A binder for this bacterial PPOX class probable F420-dependent enzyme has to match a chemically mixed surface, where nonpolar and aromatic side chains lie among charged groups and exposed backbone. Covering the nonpolar parts releases water, but any polar group buried along the way needs a new partner.

Target sequence: MDLDVAREFLRGSHHAVLLTRHVDGRPQMSPVTVGVDAEGCLVVSSRETAVKTRNARRDPQVSVCAFTDAFFGDWVQVDGTAEIISLPEAMDHLVSYYRDISGEHPDWDDYRAAMVRDRRVIIRITPHRAGPDVHG

Starting minibinder, 77 residues: GESIFDEFEGSADPANIARVVMKVFMAYLKENGMDPNDPDVPDADEEEFLAFAKKVYEKSDDPEFKKYLASYLEEME

Predicted starting complex, target first:
């Protein structure tokens, strides 16, 4: 699948599973909300201490499977390389992520305070392959 | 470039495992009064989510759903 086709799907379908690897190599699945940033990278909001954050920081080879709201509907799979962006640098990414998916937040000062309190990060994924190509 | 999804080739359907996990997560959000359309909601505590998923597994009567959910829970041990 062309990466631009996968990115267009992801601009309309945000419910996804992120796959990372544990230290022993076993896969870990996390439900996530995925966005596409202005550079065409996938973006996921997470906590600094989350298992998916620690796994992706250690082993940046990750995969995303995103779905339409229909249970057996269309889906895309994207393989990519993760970068963890921490505060304070993450704040502009977190604001853009929220705005792109949900629109204007009713109180941006409260949102920014929550991001700091919760130690939120951005998992930014540079895509290099997309499907539905089950075997890569 | 190998996909992490290739690690599930020995299982029945990696996409169905992911769909079942997503369905359990939607039920988790509903039980906690959370809006699934809020992009900051999905970062549930992993231990809480796993405990919830085990309860869903125990209560379910659907053998195919239980099969896929069991595959997820086994991988998370």
């Amino acid at each position: 699948m062309d990466l631009d086709v996968a990115r267009e799907f992801l601009r309309g379908s945000h419910h996804a599973v992120l796959l990372t690897r544990h230290v022993d190599g076993r896969p870990q699945m996390s439900p996530v909300t995925v966005g596409v940033d202005a550079e065409g990278c996938l973006v996921v909001s997470s906590r600094e201490t989350a298992v998916k954050t620690r796994n992706a920081r250690r082993d940046p080879q990750v995969s995303v499977c995103a779905f339409t709201d229909a249970f057996f509907g269309d889906w895309v799979q994207v393989d990519g390389t993760a970068e963890i962006i921490s505060l304070p640098e993450a704040m502009d990414h977190l604001v853009s992520y929220y705005r792109d998916i949900s629109g204007e937040h009713p109180d941006w000062d409260d949102y920014r305070a929550a991001m700091v309190r919760d130690r939120r990060v951005i998992i930014r994924i540079t895509p290099h392959r997309a499907g539905p190509d089950v075997h890569g | 470039g190998e996909s992490i999804f290739d690690e599930f080739e020995g299982s029945a359907d990696p996409a169905n495992i992911a769909r079942v996990v997503m369905k359990v997560f939607m039920a988790y959000l509903k039980e906690n009064g959370m809006d699934p359309n809020d992009p900051d909601v999905p970062d549930a505590d992993e231990e809480e989510f796993l405990a919830f998923a085990k309860k869903v597994y125990e209560k379910s009567d659907d053998p195919e759903f239980k099969k896929y959910l069991a595959s997820y829970l086994e991988e998370m041990e």

All structures and binding outcomes here come from predictions of the interface, and none is measured. Each candidate is built on the running best and compared with it, and every edit is to the binder.

## Candidate 1

Q: Loop residue Asp38 only grazes the target's Tyr98. What follows from Asp38 to Ile?

A: Computed binding goes up, and this becomes the running best. Ile38 has no lasting target contact. Elsewhere, binder Arg19 gains packing on target Ala70, while binder Pro39 loses its packing on target Tyr97. Removing a charge near an aromatic surface may help, though the contacts do not settle it.

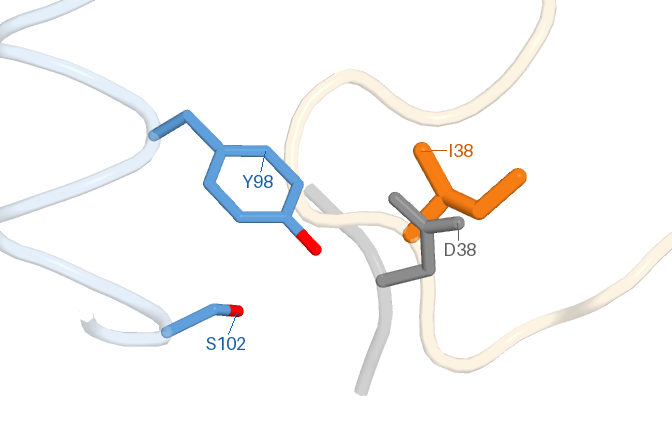
Asp38 to Ile near target Tyr98 and Ser102, with the old side chain gray, the new one orange and target residues blue. These views use one predicted model apiece and draw its polar contacts as dashes; the description keeps to bonds found in a majority of the models.

## Candidate 2

Q: Ala18, in helix 1, rests against the target's Val17 and Phe67. How does Ala18 to Thr fare?

A: It is strongly disfavored by the calculation and is dropped. The model cannot place this binder with confidence, so new contacts are unknown. A branched, hydroxyl-bearing side chain probably fits poorly in a snug nonpolar spot.

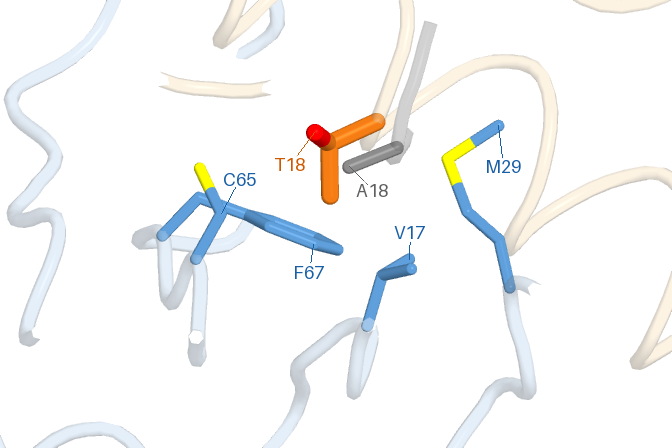
Ala18 to Thr, with target Val17, Met29, Cys65 and Phe67.

## Candidate 3

Q: Glu46 in helix 2 lies against target Gln28 and Val51, and Tyr68 in helix 3 against target Phe71. What of Glu46 to Tyr with Tyr68 to His?

A: The pair is expected to reduce affinity, so neither is kept. Tyr46 touches only Gln28, and His68 hardly reaches Phe71. Binder Ile4 also loses contact with target Val62 and Ser63. Thinner nonpolar packing at either edited position could be responsible.

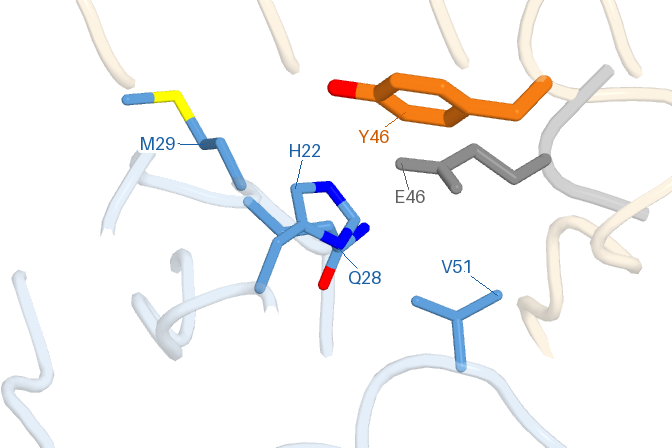
Glu46 to Tyr, with target His22, Gln28, Met29 and Val51.

## Candidate 4

Q: Loop residue Phe5 covers target Val17, Leu19, Met29, Ser63, Val64, Cys65 and Gln77. Asn16 in helix 1 touches target Phe71 and hydrogen-bonds to the backbone of Phe72. What do Phe5 to Ala and Asn16 to Ala do together?

A: By the model, this candidate is less likely to bind, and it is discarded. No reliable pose emerges. Alanine offers neither a broad ring nor a hydrogen-bonding side chain, and either loss might matter.

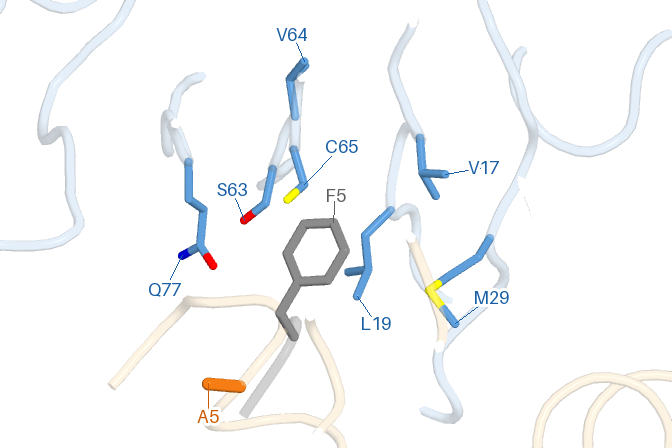
Phe5 to Ala, with target Val17, Leu19, Met29, Ser63, Val64, Cys65 and Gln77.

## Candidate 5

Q: Glu75, in helix 3, leans on the target's Pro27. What is the effect of Glu75 to Ile?

A: The calculation favors it, and it joins the running best. Ile75 just brushes Pro27. Binder Pro39 regains target Tyr97, and binder Asp40 packs against target Ser45 and Tyr111, while binder Ile4 and Val21 lose some contacts. The benefit may be indirect, through a better-seated loop.

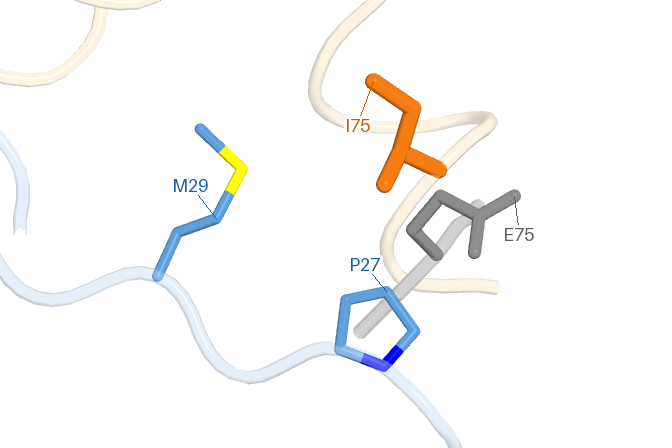
Glu75 to Ile, with target Pro27 and Met29.

## Candidate 6

Q: Ala18 in helix 1 still contacts target Val17 and Phe67. How does Ala18 to Met compare?

A: Computed binding falls sharply, so alanine stays. Met18 keeps both neighbors and reaches target Met29 and Cys65, while binder Phe5 loses target Ser63. Since polar threonine and nonpolar methionine both fare badly, size is the likely limit. Touching more residues need not mean fitting better.

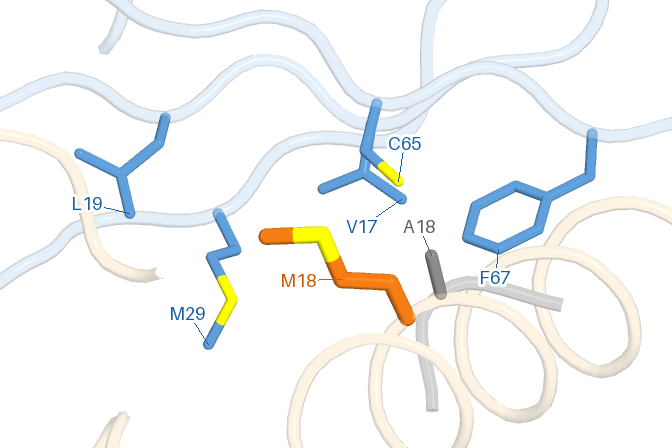
Ala18 to Met, with target Val17, Leu19, Met29, Cys65 and Phe67.

## Candidate 7

Q: Loop residue Asp6 forms a salt bridge with the target's Arg129. What happens with Asp6 to Glu?

A: Predicted affinity is essentially unchanged, and the running best stands. Glu6 keeps the charge but finds no steady partner, and binder Phe5 slips off target Ser63. The salt bridge apparently contributes little, as is common for ion pairs exposed to water.

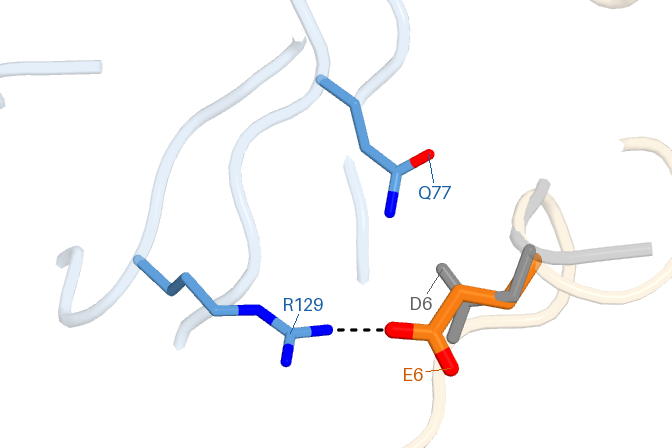
Asp6 to Glu, with target Gln77 and Arg129.

## Candidate 8

Q: Loop residues Ser11 and Ala44 have no persistent contact with the target. What comes of Ser11 to Thr with Ala44 to Pro?

A: Together they are expected to enhance affinity, and both are carried forward. Neither new residue settles against the target, so contacts offer no explanation. Proline and branched threonine restrict backbone motion and might steady their loops, but neither can be credited alone.

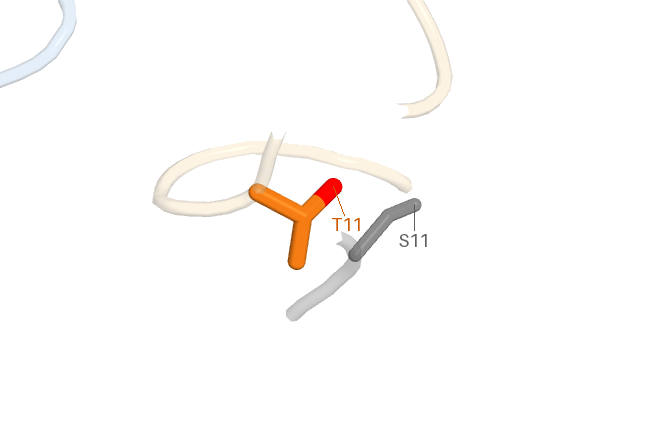
Ser11 to Thr, with no target residue close enough to draw.

## Candidate 9

Q: Loop residue Phe5 now sits on target Cys65 and Gln77, and Phe25 in helix 1 on target Pro31. How do Phe5 to Trp and Phe25 to Val fare?

A: The model finds binding much less likely, and both are dropped. Trp5 adds target Leu19, and Val25 still meets Pro31. Binder Ser3, Ile4 and Glu7 gain contacts, but binder Val41 loses its backbone hydrogen bond to target Arg120, and binder Asp43 leaves target Ala50. The bigger ring may shift the binder, or valine may cover Pro31 too thinly.

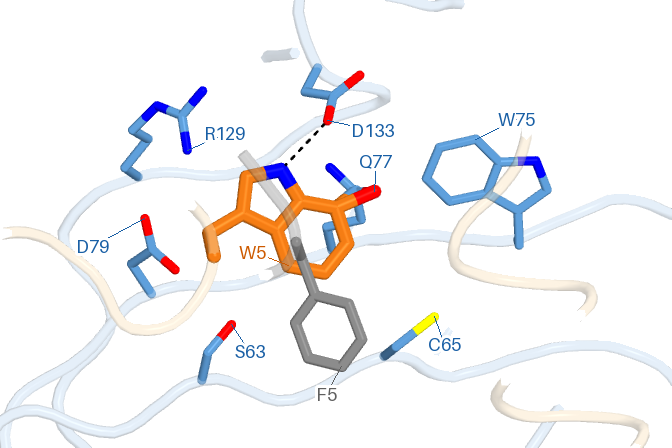
Phe5 to Trp, with target Ser63, Cys65, Trp75, Gln77, Asp79, Arg129 and Asp133.

## Candidate 10

Q: Met76, in helix 3, lightly touches target Pro27, Gln28 and Met29. What does Met76 to Phe do?

A: A large reduction in affinity is expected, so methionine remains. Phe76 only skims target Arg26 and Pro27. A rigid ring may fit this edge less well than a flexible chain, though such faint contacts hardly explain the size of the effect.

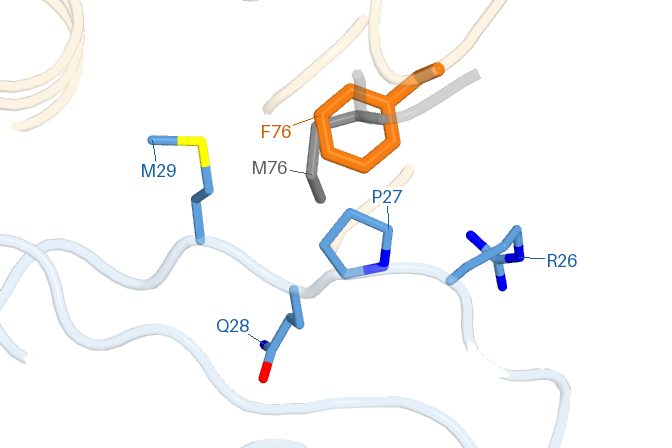
Met76 to Phe, with target Arg26, Pro27, Gln28 and Met29.

## Candidate 11

Q: Loop residue Thr11 has no steady target contact, while Ala15 in helix 1 packs against target Trp75. What follows from Thr11 to Leu with Ala15 to Tyr?

A: Computed binding goes down, and the pair is set aside. Leu11 stays clear of the target. Tyr15 touches target Cys65, Trp75 and Gln77, hydrogen-bonding to the last. However, the pose moves: binder Asn16 loses target Phe71 and Phe72, and binder Arg19 loses its bond to the target's Thr68 backbone. The ring may displace helix 1, although Leu11 could contribute.

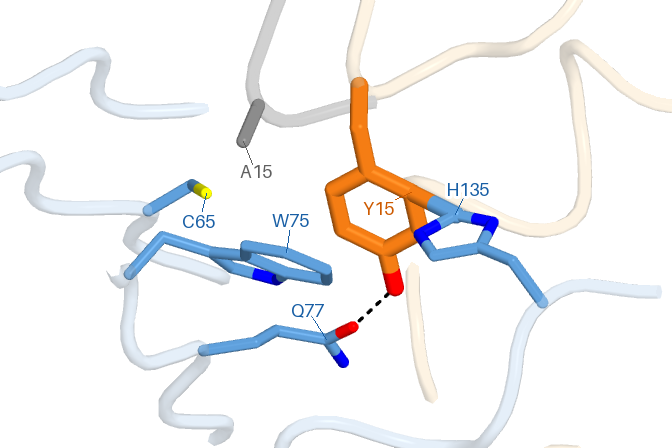
Ala15 to Tyr, with target Cys65, Trp75, Gln77 and His135.

## Candidate 12

Q: Binder Phe65, in helix 3, makes only glancing contact with target Phe71. What is the result of Phe65 to Thr?

A: This candidate is more likely to bind, by the model, and becomes the running best. Thr65 touches Phe71 just as lightly, so the contacts leave the gain unexplained. Perhaps the smaller side chain lets the binder's helices settle more comfortably.

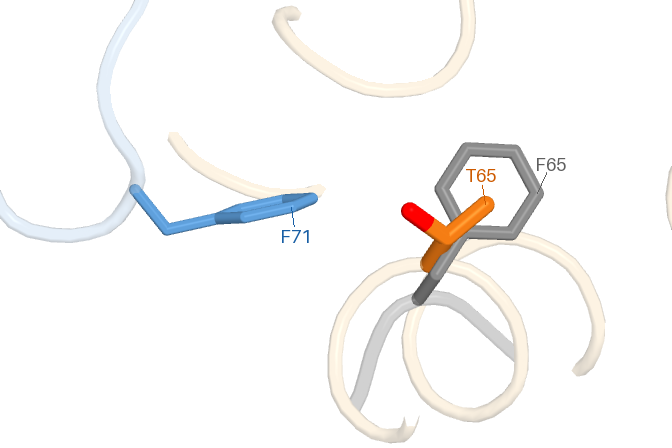
Phe65 to Thr, with target Phe71.

## Candidate 13

Q: Loop residue Ala12 has no regular target partner. Asp43, in another loop, touches target Ala50, hydrogen-bonds to the Val51 backbone and forms a salt bridge with Lys52. What of Ala12 to Glu with Asp43 to Thr?

A: The calculation heavily disfavors the pair, and neither is kept. Glu12 finds no partner, and Thr43 has only a hydrogen bond to Lys52. Binder Asp40 and Val41 lose contacts with target Ser45 and Arg120, respectively. Losing the charge pair could hurt, but this candidate cannot separate the edits.

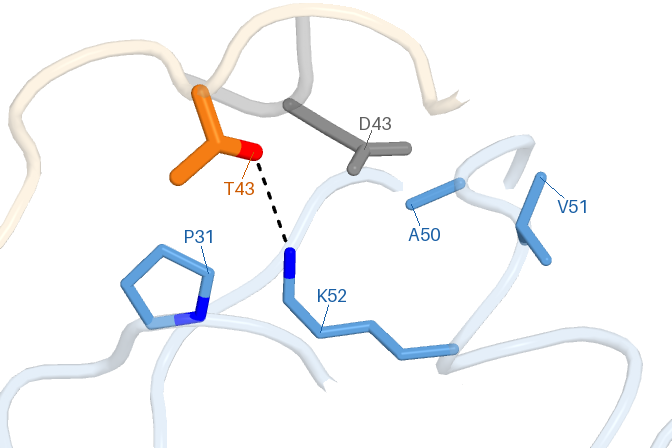
Asp43 to Thr, with target Pro31, Ala50, Val51 and Lys52.

## Candidate 14

Q: Ala12 sits in its loop without a stable target contact. How does Ala12 to Glu fare alone?

A: Computed binding drops steeply, and alanine is retained. Glu12 remains unpaired. Binder Ser3 and Ile4 gain contacts, but binder Asn16 and Arg19 lose hydrogen bonds to the target backbone at Phe72 and Thr68. Added bulk or charge may disturb the start of helix 1. This edit could suffice to explain the previous result, leaving the cost of Thr43 unknown.

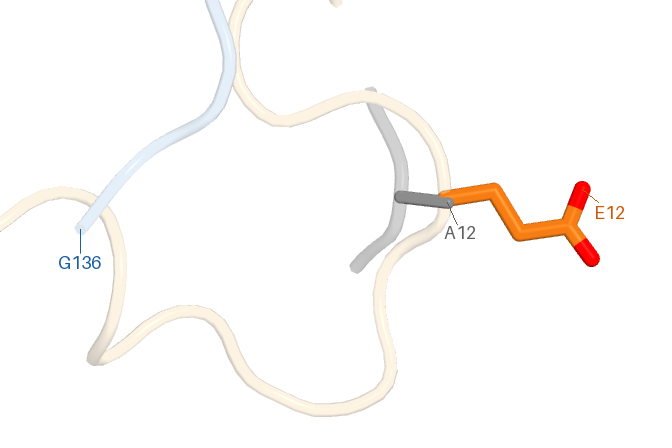
Ala12 to Glu, with target Gly136.

## Candidate 15

Q: Met26, in helix 1, lies against the target's His15. What happens with Met26 to Phe?

A: The edit is disfavored by the calculation and left out. Phe26 still meets His15, while binder Asp13 and Met22 gain packing on target Phe72 and Ala16, respectively. No lost contact accounts for the result, but flexible methionine may follow this surface more closely.

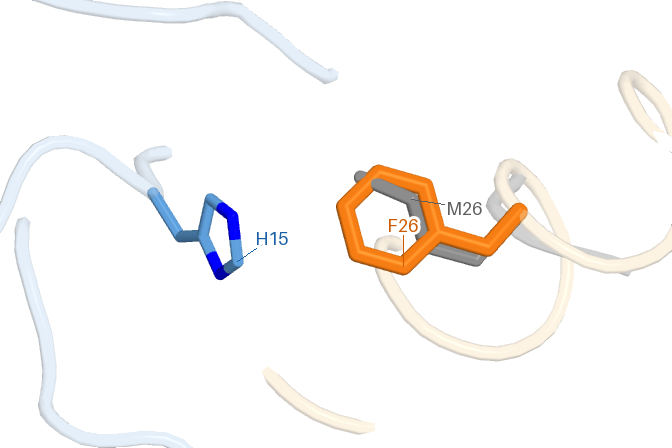
Met26 to Phe, with target His15.

## Candidate 16

Q: Asn16 in helix 1 touches target Phe71 and hydrogen-bonds to the Phe72 backbone. Loop residue Val41 bonds through its backbone to target Arg120. What do Asn16 to Gly and Val41 to Ile do?

A: They are expected to reduce affinity greatly, so the running best holds. Ile41 keeps its bond and adds target Val32. Gly16 has no steady contact, and binder Arg19 loses its hold on target Thr68 and Ala70. Glycine may loosen the helix as well as removing a hydrogen bond, though Ile41 is never tested separately.

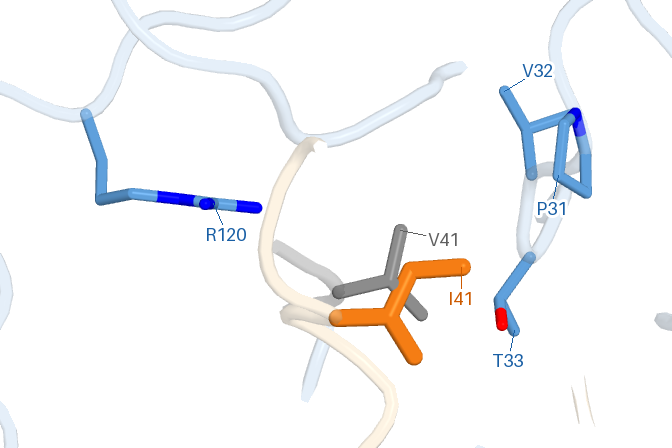
Val41 to Ile, with target Pro31, Val32, Thr33 and Arg120.

## The overall best

Candidate 12 is the overall best, carrying Ser11 to Thr, Asp38 to Ile, Ala44 to Pro, Phe65 to Thr and Glu75 to Ile. The calculation favors it strongly over the start and models its interface confidently.

Final sequence: GESIFDEFEGTADPANIARVVMKVFMAYLKENGMDPNIPDVPDPDEEEFLAFAKKVYEKSDDPETKKYLASYLEIME

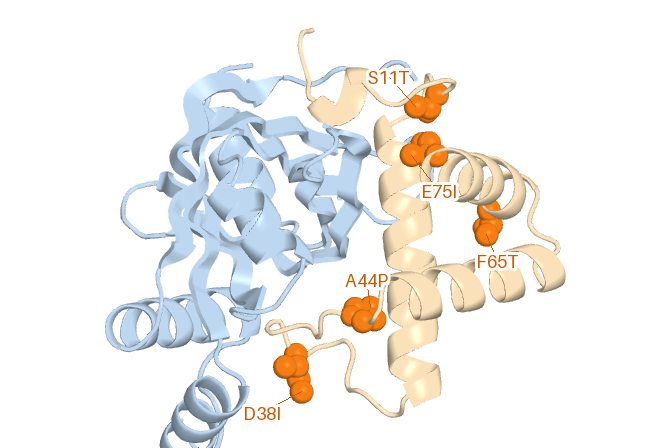
The whole final complex, with the target pale blue, the binder pale orange and the changed side chains as orange spheres.

## What this target wants

The predictions favor a closely fitted, nonpolar face on binder helix 1. Small Ala18 meets target Val17, Cys65 and Phe67, and Ala15 meets target Trp75. Binder Val21, Met22 and Phe25 cover target Pro31, with flexible Met26 against target His15. From helix 3, aromatic Tyr68 and Tyr72 rest on target Phe71 and Met29, respectively.

Polar groups complete the modelled interface. Binder Asn16 and Arg19 hydrogen-bond to the target backbone between Thr68 and Asp74. In the binder's central loop, Pro39 packs against target Tyr97, Tyr98 and Ile101, Asp40 bonds to target Ser45 and Tyr111, the Val41 backbone bonds to target Arg120, and Asp43 pairs with target Lys52.

The predictions argue against enlarging Ala18, placing glutamate at binder position 12, or replacing Met26 or Met76 with phenylalanine. Paired edits also suggest keeping Phe5, Ala15 and Asn16, with less certainty. The favored edits all involve side chains that end up touching the target lightly or not at all, so the calculation prefers preserving the central fit and adjusting the residues around it.